The target was an ester cyclase from Sphingomonadaceae.

Target sequence: MSDLESIYRRYLAQCNERKFDELGEFMHDQLQLNGKAISRAGFADRLHSLIDAVPDFRWDLIDLVSSGCKLAVRNRTSGTPRTQWQGVEPNGNSVAVTELVFYTYRDGKIAEIWVLFDLAAIRAQLS

Starting nanobody (both chains numbered sequentially): QVQLQESGGGLVQAGGSLRLSCAASGTISPLRIRGWYRQAPGKEREFVATIRGDGVANYADSVKGRFTISRDNAKNTVYLQMNSLKPEDTAVYYCAVILDYYGYGDEDSDYWGQGTQVTVSS

Here is the predicted structure of the unmutated complex.
Amino acid sequence: MSDLESIYRRYLAQCNERKFDELGEFMHDQLQLNGKAISRAGFADRLHSLIDAVPDFRWDLIDLVSSGCKLAVRNRTSGTPRTQWQGVEPNGNSVAVTELVFYTYRDGKIAEIWVLFDLAAIRAQLS
Amino acid sequence: QVQLQESGGGLVQAGGSLRLSCAASGTISPLRIRGWYRQAPGKEREFVATIRGDGVANYADSVKGRFTISRDNAKNTVYLQMNSLKPEDTAVYYCAVILDYYGYGDEDSDYWGQGTQVTVSS
């Protein structure tokens, strides 16, 4: 298991435990998210907003590839929305969709995140 | 649709105070994170403060101790109390509803107000 793989697995476990305000071990206090600067606190706010909408949300690691300071990840993400999410009203259905993420690490901590969700699949599963 | 309207901006001397308001029309879950951002001339828009549905607030380092964000869910309104204002605080201030957990997507992402000018004279 590569160093980045073991670090990422611990990070993902913290996310599944909702320890979003304790991510300083894993990410810099300033980072890039999808091409925009964001603080670690601002990123945690985004994760809190997700859990507020989808309280049972869960990341399951399916696959990863690392090279140098880069990590590419394929997660299965799932949950049951309780409020409007991604522009769609909840209907009691659960969703399970693919999440693809590219991370760049600097000094062992996340410095950059590019994430893509399958929004069309989310909307289809909630229709 | 959701519309956000800022108010309370203006001209104030350094050391003074202003209180910004952001009223929302339309339906927003009270769990949504609300925020304030600002953009000075020639600079990128920057984070100022957020407040979560449970009341936890986060601030940019440059405003900690001087600015306070609060919300009144009954009025669907968020406030930014700005004390000890400095010329560096001069900017257009925008309020936002944070919808996208990763900042991904623009049509299914955050809603933004049109902004209110704050000018702090020396």

All structures and binding effects described here were predicted by computation, not measured in a laboratory.

## Design 1: Ser29Gly and Tyr101Ile

For the Ser29Gly/Tyr101Ile variant, the interface with the target was predicted to bind better. In the binder's CDR3, Tyr101 had rested against target Leu50 and Phe117, whereas isoleucine lay against Phe43, Arg46 and Leu47 on a target helix. Neighbouring binder Asp100 gained contact with Leu50 and hydrogen bonds to target Trp85 and Gln86. The smaller, branched side chain may have let the loop settle, although Ser29Gly could also have contributed; that CDR1 position only grazed target Thr83 before and after. This design became the baseline.

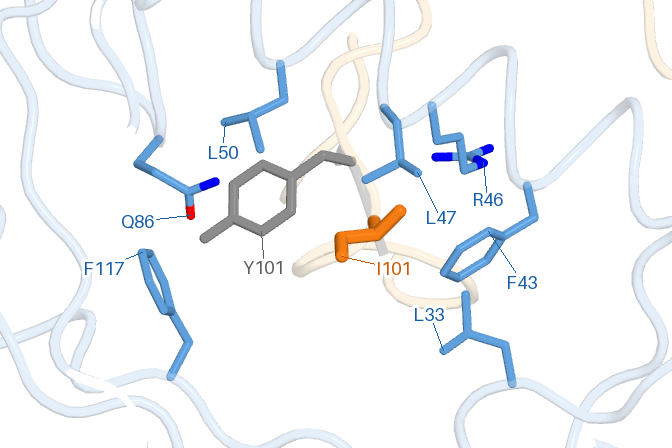
Tyr101Ile, with the old side chain in gray, the new one in orange, and target residues including Phe43, Arg46, Leu47 and Phe117 in blue. Dashes in these pictures mark polar contacts in a single prediction; some don't hold up in repeat predictions, and the text doesn't count them.

## Design 2: Leu99Phe, Asp100Met and Tyr104Arg

All told, the Leu99Phe/Asp100Met/Tyr104Arg variant was predicted to bind much more weakly, and it could not be placed reliably on the target. In the baseline's CDR3, the Leu99 backbone had hydrogen-bonded to target Ser49 and Leu50, Asp100 to Trp85 and Gln86, and Tyr104 had lain against Leu33, Lys36 and Arg46, among others. Methionine could not be expected to replace aspartate's hydrogen bonds, and the new arginine may have been repelled by those basic target residues.

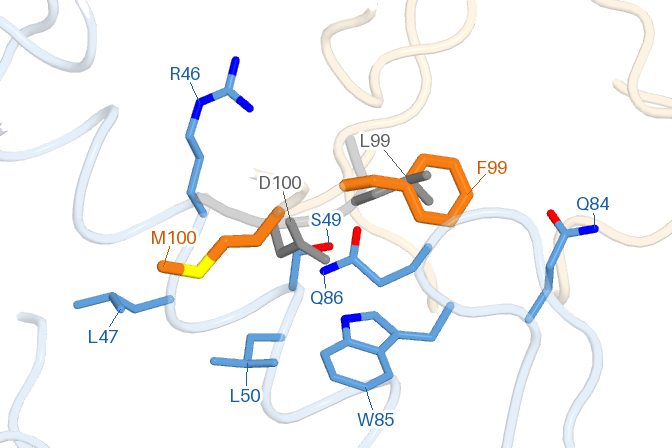
Asp100Met and Leu99Phe beside target Arg46, Ser49, Leu50, Trp85 and Gln86.

## Design 3: Thr50His, Asp100Leu and Asp110Gln

When Thr50His, Asp100Leu and Asp110Gln were introduced, predicted binding weakened greatly, leaving no trustworthy model of the complex. Each mutation replaced a polar binder contact: CDR2 Thr50 had hydrogen-bonded to target Asp45, Asp100 to Trp85 and Gln86, and CDR3 Asp110 had formed a salt bridge with Arg46. Any of these changes could have been costly.

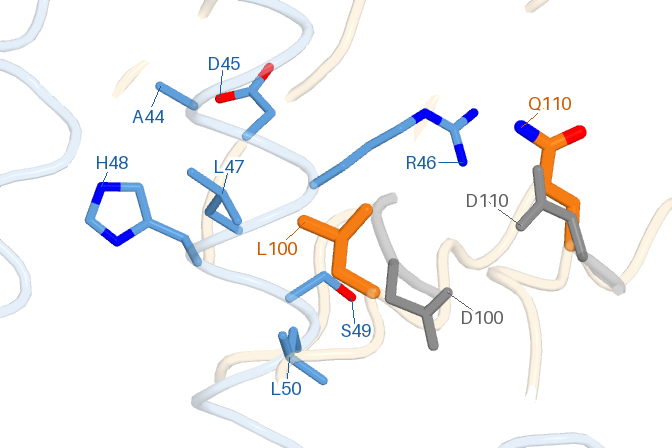
Asp100Leu and Asp110Gln, laid onto the baseline pose, near target Asp45, Arg46, Ser49 and Leu50.

## Design 4: Ile101Phe, Tyr102Phe and Tyr104Gly

The prediction was that Ile101Phe, Tyr102Phe and Tyr104Gly together weakened binding severely. Binder Tyr102 had reached target Leu50, Phe57, Val115 and Phe117 while hydrogen-bonding to Trp59 and Glu99. Phenylalanine, lacking the hydroxyl, kept only Val115 and Phe117. Binder Phe101 lost isoleucine's close fit against the helix, Gly104 merely brushed target Asn34, and the Asp100 backbone lost its hydrogen bond to target Arg46. CDR3 appeared to have loosened at several points.

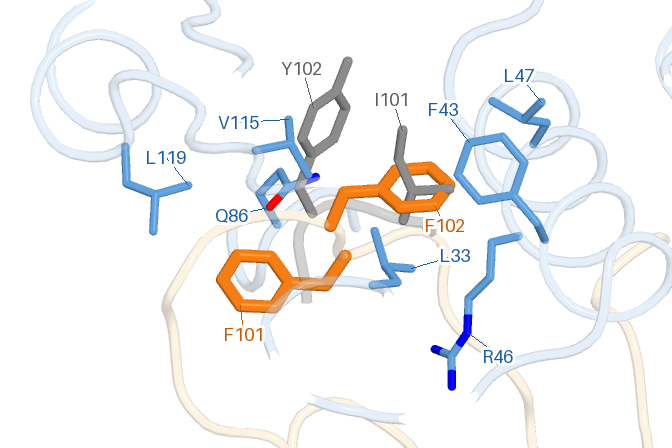
Tyr102Phe and Ile101Phe among target Phe43, Arg46, Leu47 and Val115.

## Design 5: Tyr102Trp and Asp110Gln

For the Tyr102Trp/Asp110Gln variant, the modelled interface bound far worse, and its position was uncertain. Tryptophan is bulkier than tyrosine and has no hydroxyl to offer target Trp59 and Glu99, so it may have fitted this pocket poorly. Glutamine also removed the charge that had paired binder position 110 with target Arg46, and the two effects could not be separated.

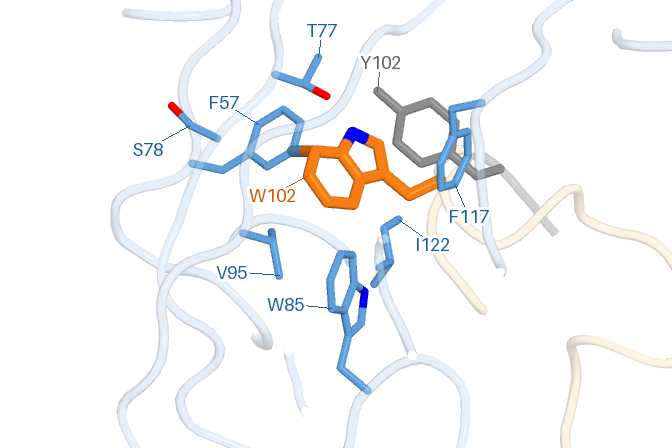
Tyr102Trp with target Phe57, Thr77, Trp85 and Phe117.

## Design 6: Leu31Ser, Ile33Val and Gly105Pro

Taken together, Leu31Ser, Ile33Val and Gly105Pro gave a variant predicted to bind more strongly. In CDR1, Ser31 sat against target Asp52, which leucine had hardly reached, and a small polar residue plausibly suited that acidic neighbour. Binder Val33 kept contact with target Asp45 and Ser49 but gave up His48. In CDR3, Gly105 had only skimmed target Lys36, whereas proline met both Asn34 and Lys36 and may have stiffened the loop. All three mutations entered the baseline.

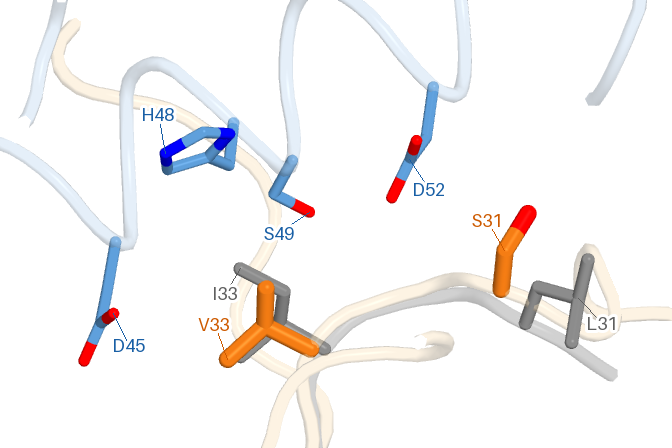
Ile33Val and Leu31Ser facing target Asp45, His48, Ser49 and Asp52.

## Design 7: Arg32Gly, Val33Ile and Ile101Met

With Arg32Gly, Val33Ile and Ile101Met in the binder, predicted binding fell sharply. CDR1 Arg32 had lain along target Asp52 and Ala53, hydrogen-bonding to Ser49 and the Gln84 backbone; glycine left only faint contact. Binder Ile33 lost Ser49, and Met101 lost Phe43. The whole binder shifted, and its Leu99 backbone bonds disappeared. Since Ile33 had been tolerated earlier, the other mutations were likelier causes.

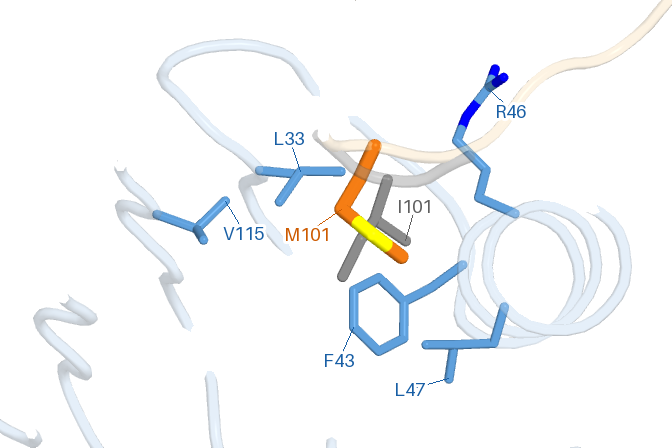
Ile101Met beside target Leu33, Phe43, Arg46 and Leu47.

## Design 8: Arg52Lys, Ile101Glu and Tyr102Leu

Arg52Lys, Ile101Glu and Tyr102Leu were expected to weaken binding greatly, and no dependable arrangement emerged. CDR2 Arg52 had formed salt bridges with target Asp21 and Asp45 and a hydrogen bond with His48. Lysine kept the charge but lacked arginine's broad hydrogen-bonding head. Binder Glu101 probably brought a charge against hydrophobic target Phe43 and Leu47, while Leu102 had no hydroxyl for Trp59 and Glu99.

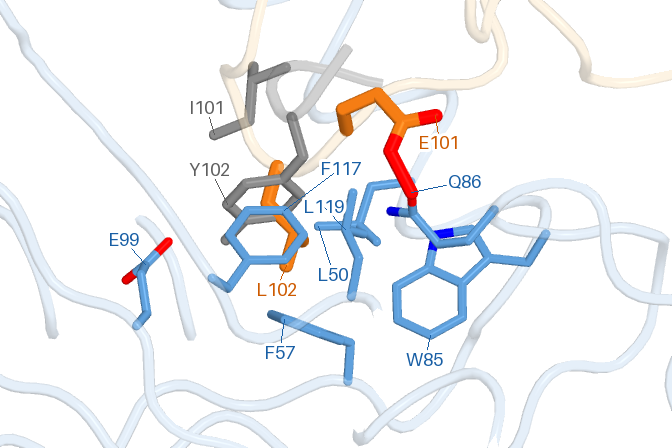
Tyr102Leu and Ile101Glu with target Leu50, Phe57, Glu99 and Phe117.

## Design 9: Arg32Lys and Val33Ser

For the Arg32Lys/Val33Ser variant, the predicted interface was much worse, with no convincing placement on the target. Binder Arg32 had linked the target helix at Ser49 to the loop at Gln84, a span lysine may have been unable to reproduce. Serine also reduced the nonpolar surface that Val33 had presented to target Asp45 and Ser49. Keeping a positive charge at position 32 was not enough in this pairing.

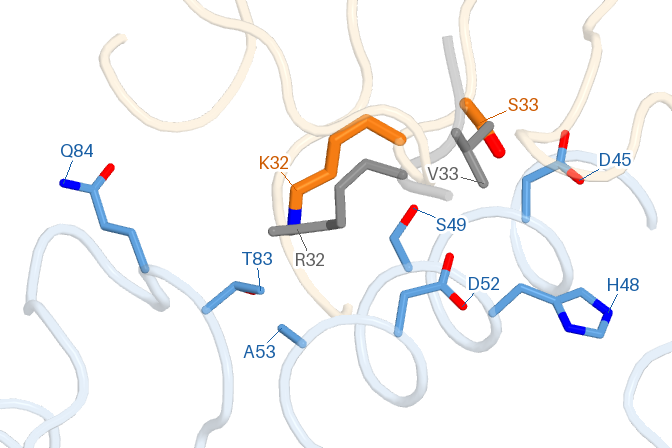
Arg32Lys and Val33Ser near target Asp45, Ser49, Asp52 and Gln84.

## Design 10: Arg52Asn and Tyr102Ile

Overall, the Arg52Asn/Tyr102Ile variant was computed to bind far more weakly. Short, neutral Asn52 lost the salt bridges to target Asp21 and Asp45 and scarcely reached His48. Binder Ile102 lay against target Trp85, Gln86 and Phe117, abandoning Trp59 and Glu99. The backbone of binder Leu99 traded its bonds with target Ser49 and Leu50 for one with Arg46, suggesting that CDR3 had slipped along the helix.

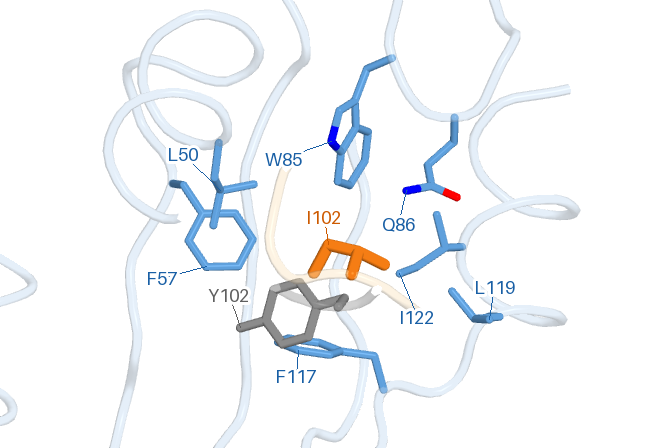
Tyr102Ile among target Phe57, Trp85, Gln86 and Phe117.

## Design 11: Tyr102Phe and Tyr104Arg

Once Tyr102Phe and Tyr104Arg were introduced, modelled binding weakened, though less drastically than in the preceding design. Binder Phe102 found hydrophobic partners in target Phe43, Leu47, Val115 and Phe117 but lost the hydrogen bonds to Trp59 and Glu99. Arg104 left tyrosine's site around target Leu33 and Lys36 for Leu119, and the binder's Leu99 backbone bonds vanished again. The ring alone seemed an incomplete substitute for Tyr102, although the arginine may have shared the blame.

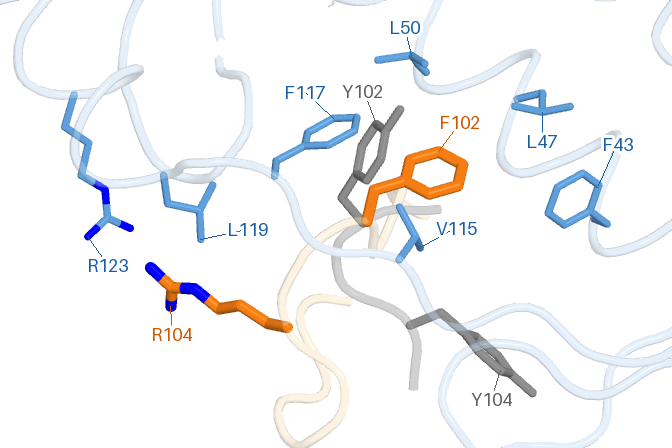
Tyr102Phe and Tyr104Arg with target Phe43, Leu47, Val115, Phe117 and Leu119.

## Design 12: Arg32Asn, Leu99Phe and Pro105Glu

The calculations suggested that Arg32Asn, Leu99Phe and Pro105Glu weakened binding greatly. Binder Asn32 made only slight contact with target Ser49 and no longer reached Gln84. Phe99 lost leucine's backbone hydrogen bonds, and Glu105 found no lasting partner where proline had met target Asn34 and Lys36. Backbone bonds can depend on side chains, and the bulky ring at 99 may have pushed the loop away from the helix.

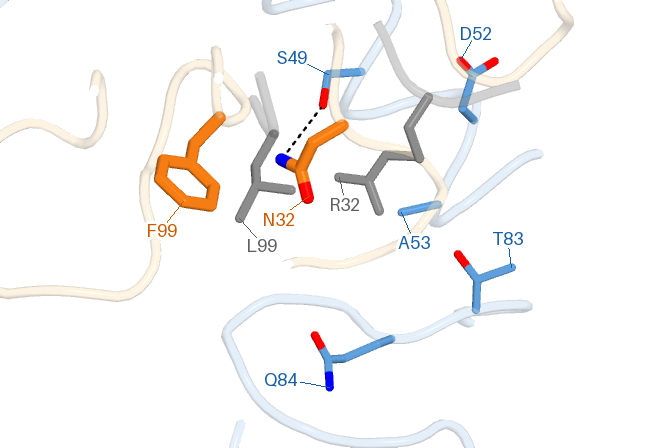
Arg32Asn and Leu99Phe beside target Ser49, Asp52, Ala53 and Gln84.

## Design 13: Gly103Ser, Tyr104Leu and Glu107Gly

For the Gly103Ser/Tyr104Leu/Glu107Gly variant, the interface was predicted to bind better. Binder Tyr104 had contacted target Leu33, Lys36, Ile38 and Arg46 and hydrogen-bonded to Asn34 and Ala37, yet leucine only brushed Asn34. Position 103 stayed clear of the target, and Gly107 gained just a glancing contact with Lys36. These contacts did not explain the gain, but they showed that Tyr104 was dispensable in this combination. This design became the baseline.

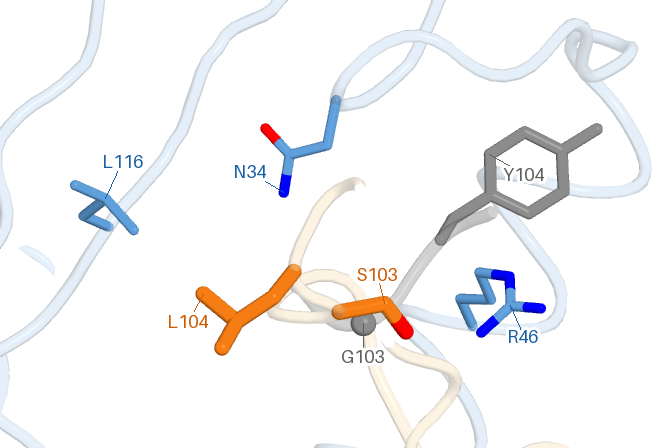
Tyr104Leu and Gly103Ser, with the old binder laid onto the new pose, near target Asn34, Arg46 and Leu116.

## Design 14: Asn58Val and Asp100Gln

All told, the Asn58Val/Asp100Gln variant was expected to bind much more weakly, and its pose could not be established. Valine removed the CDR2 amide that had hydrogen-bonded to target Asp45. Binder Gln100 remained polar, but it was longer than aspartate and uncharged, and may have missed target Trp85 and Gln86.

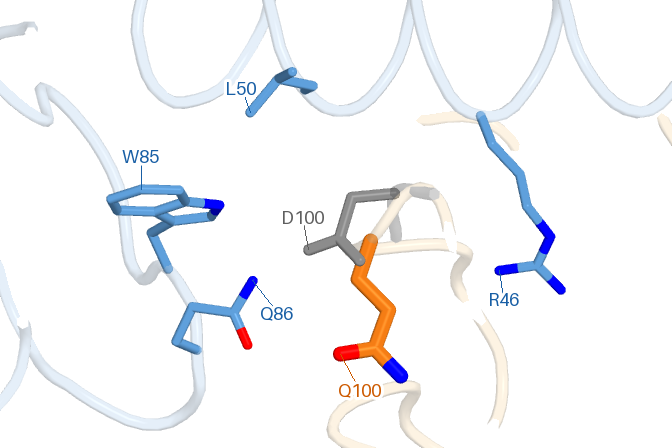
Asp100Gln with target Arg46, Leu50, Trp85 and Gln86.

## Design 15: Tyr102Leu, Gly107Leu and Tyr111Glu

When Tyr102Leu, Gly107Leu and Tyr111Glu were introduced, computed binding dropped steeply. Binder Leu102 retained only target Phe57 and Phe117, and Glu111 lost tyrosine's hydrogen bond to target Gln84. Leu107 gained contact with target Lys36 and Arg46, evidently without compensating. Binder Arg32 lost its bond to Ser49, and the Leu99 backbone again switched to Arg46, consistent with a loop that had lost its anchor.

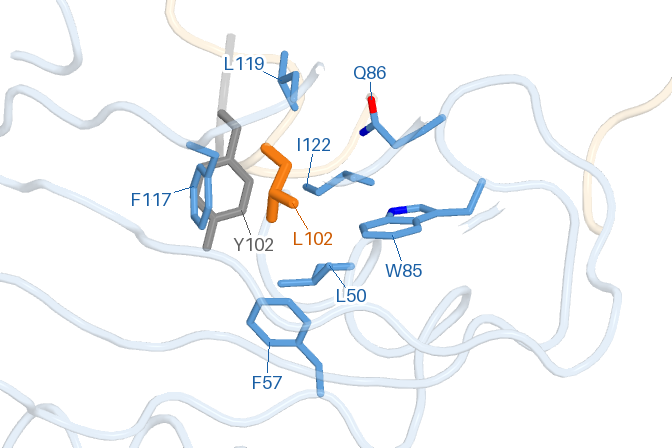
Tyr102Leu among target Leu50, Phe57, Trp85 and Phe117.

## Design 16: Asp100Phe and Pro105Leu

The prediction was that Asp100Phe and Pro105Leu weakened binding severely. Binder Phe100 lay against target Leu50, Trp85 and Gln86 but made none of aspartate's hydrogen bonds, while Leu105 lost proline's contact with target Asn34. Binder Leu99 released Ser49 and Leu50, and Ile101 left Phe43. Hydrophobic bulk apparently could not replace the polar bonds and stiffness that had positioned the loop.

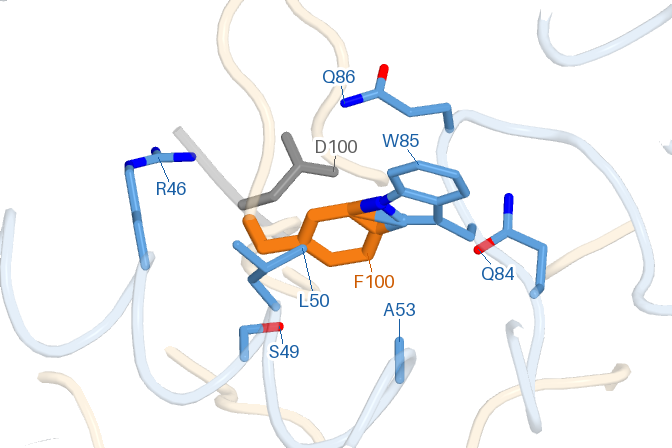
Asp100Phe beside target Arg46, Leu50, Trp85 and Gln86.

## What the predictions favored

Design 13 was the best overall, with a confidently modelled interface and far better predicted binding than the start. It carried Ser29Gly, Leu31Ser, Ile33Val, Tyr101Ile, Gly103Ser, Tyr104Leu, Gly105Pro and Glu107Gly.

Final sequence: QVQLQESGGGLVQAGGSLRLSCAASGTIGPSRVRGWYRQAPGKEREFVATIRGDGVANYADSVKGRFTISRDNAKNTVYLQMNSLKPEDTAVYYCAVILDIYSLPDGDSDYWGQGTQVTVSS

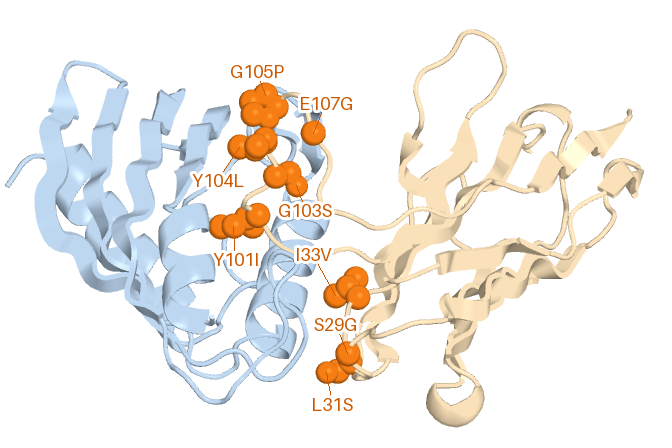
The final complex, with the target in pale blue, the binder in pale orange and side chains that differ from the start as orange spheres.

Mutations always came in groups, so preferences at single positions remained inferences. In CDR3, the predictions favored Tyr102, with its ring against target Phe57, Val115 and Phe117 and hydrogen bonds to Trp59 and Glu99. They also favored a branched hydrophobe at 101 for target Phe43 and Leu47, a short carboxylate at 100 for Trp85 and Gln86, and Leu99 with its backbone bonded to Ser49 and Leu50.

Around this core, the models favored binder Arg32 spanning target Ser49 and Gln84, Arg52 meeting Asp21 and His48, hydrogen-bonding side chains at 50 and 58 for Asp45, and acidic Asp110 opposite Arg46. Compact residues at binder positions 31 and 33 and proline at 105 accompanied a predicted gain, while position 104 did not need its ring. The changes to avoid were replacing Tyr102 or Asp100, placing aromatic bulk at 99 or 101, and exchanging either arginine, even for lysine.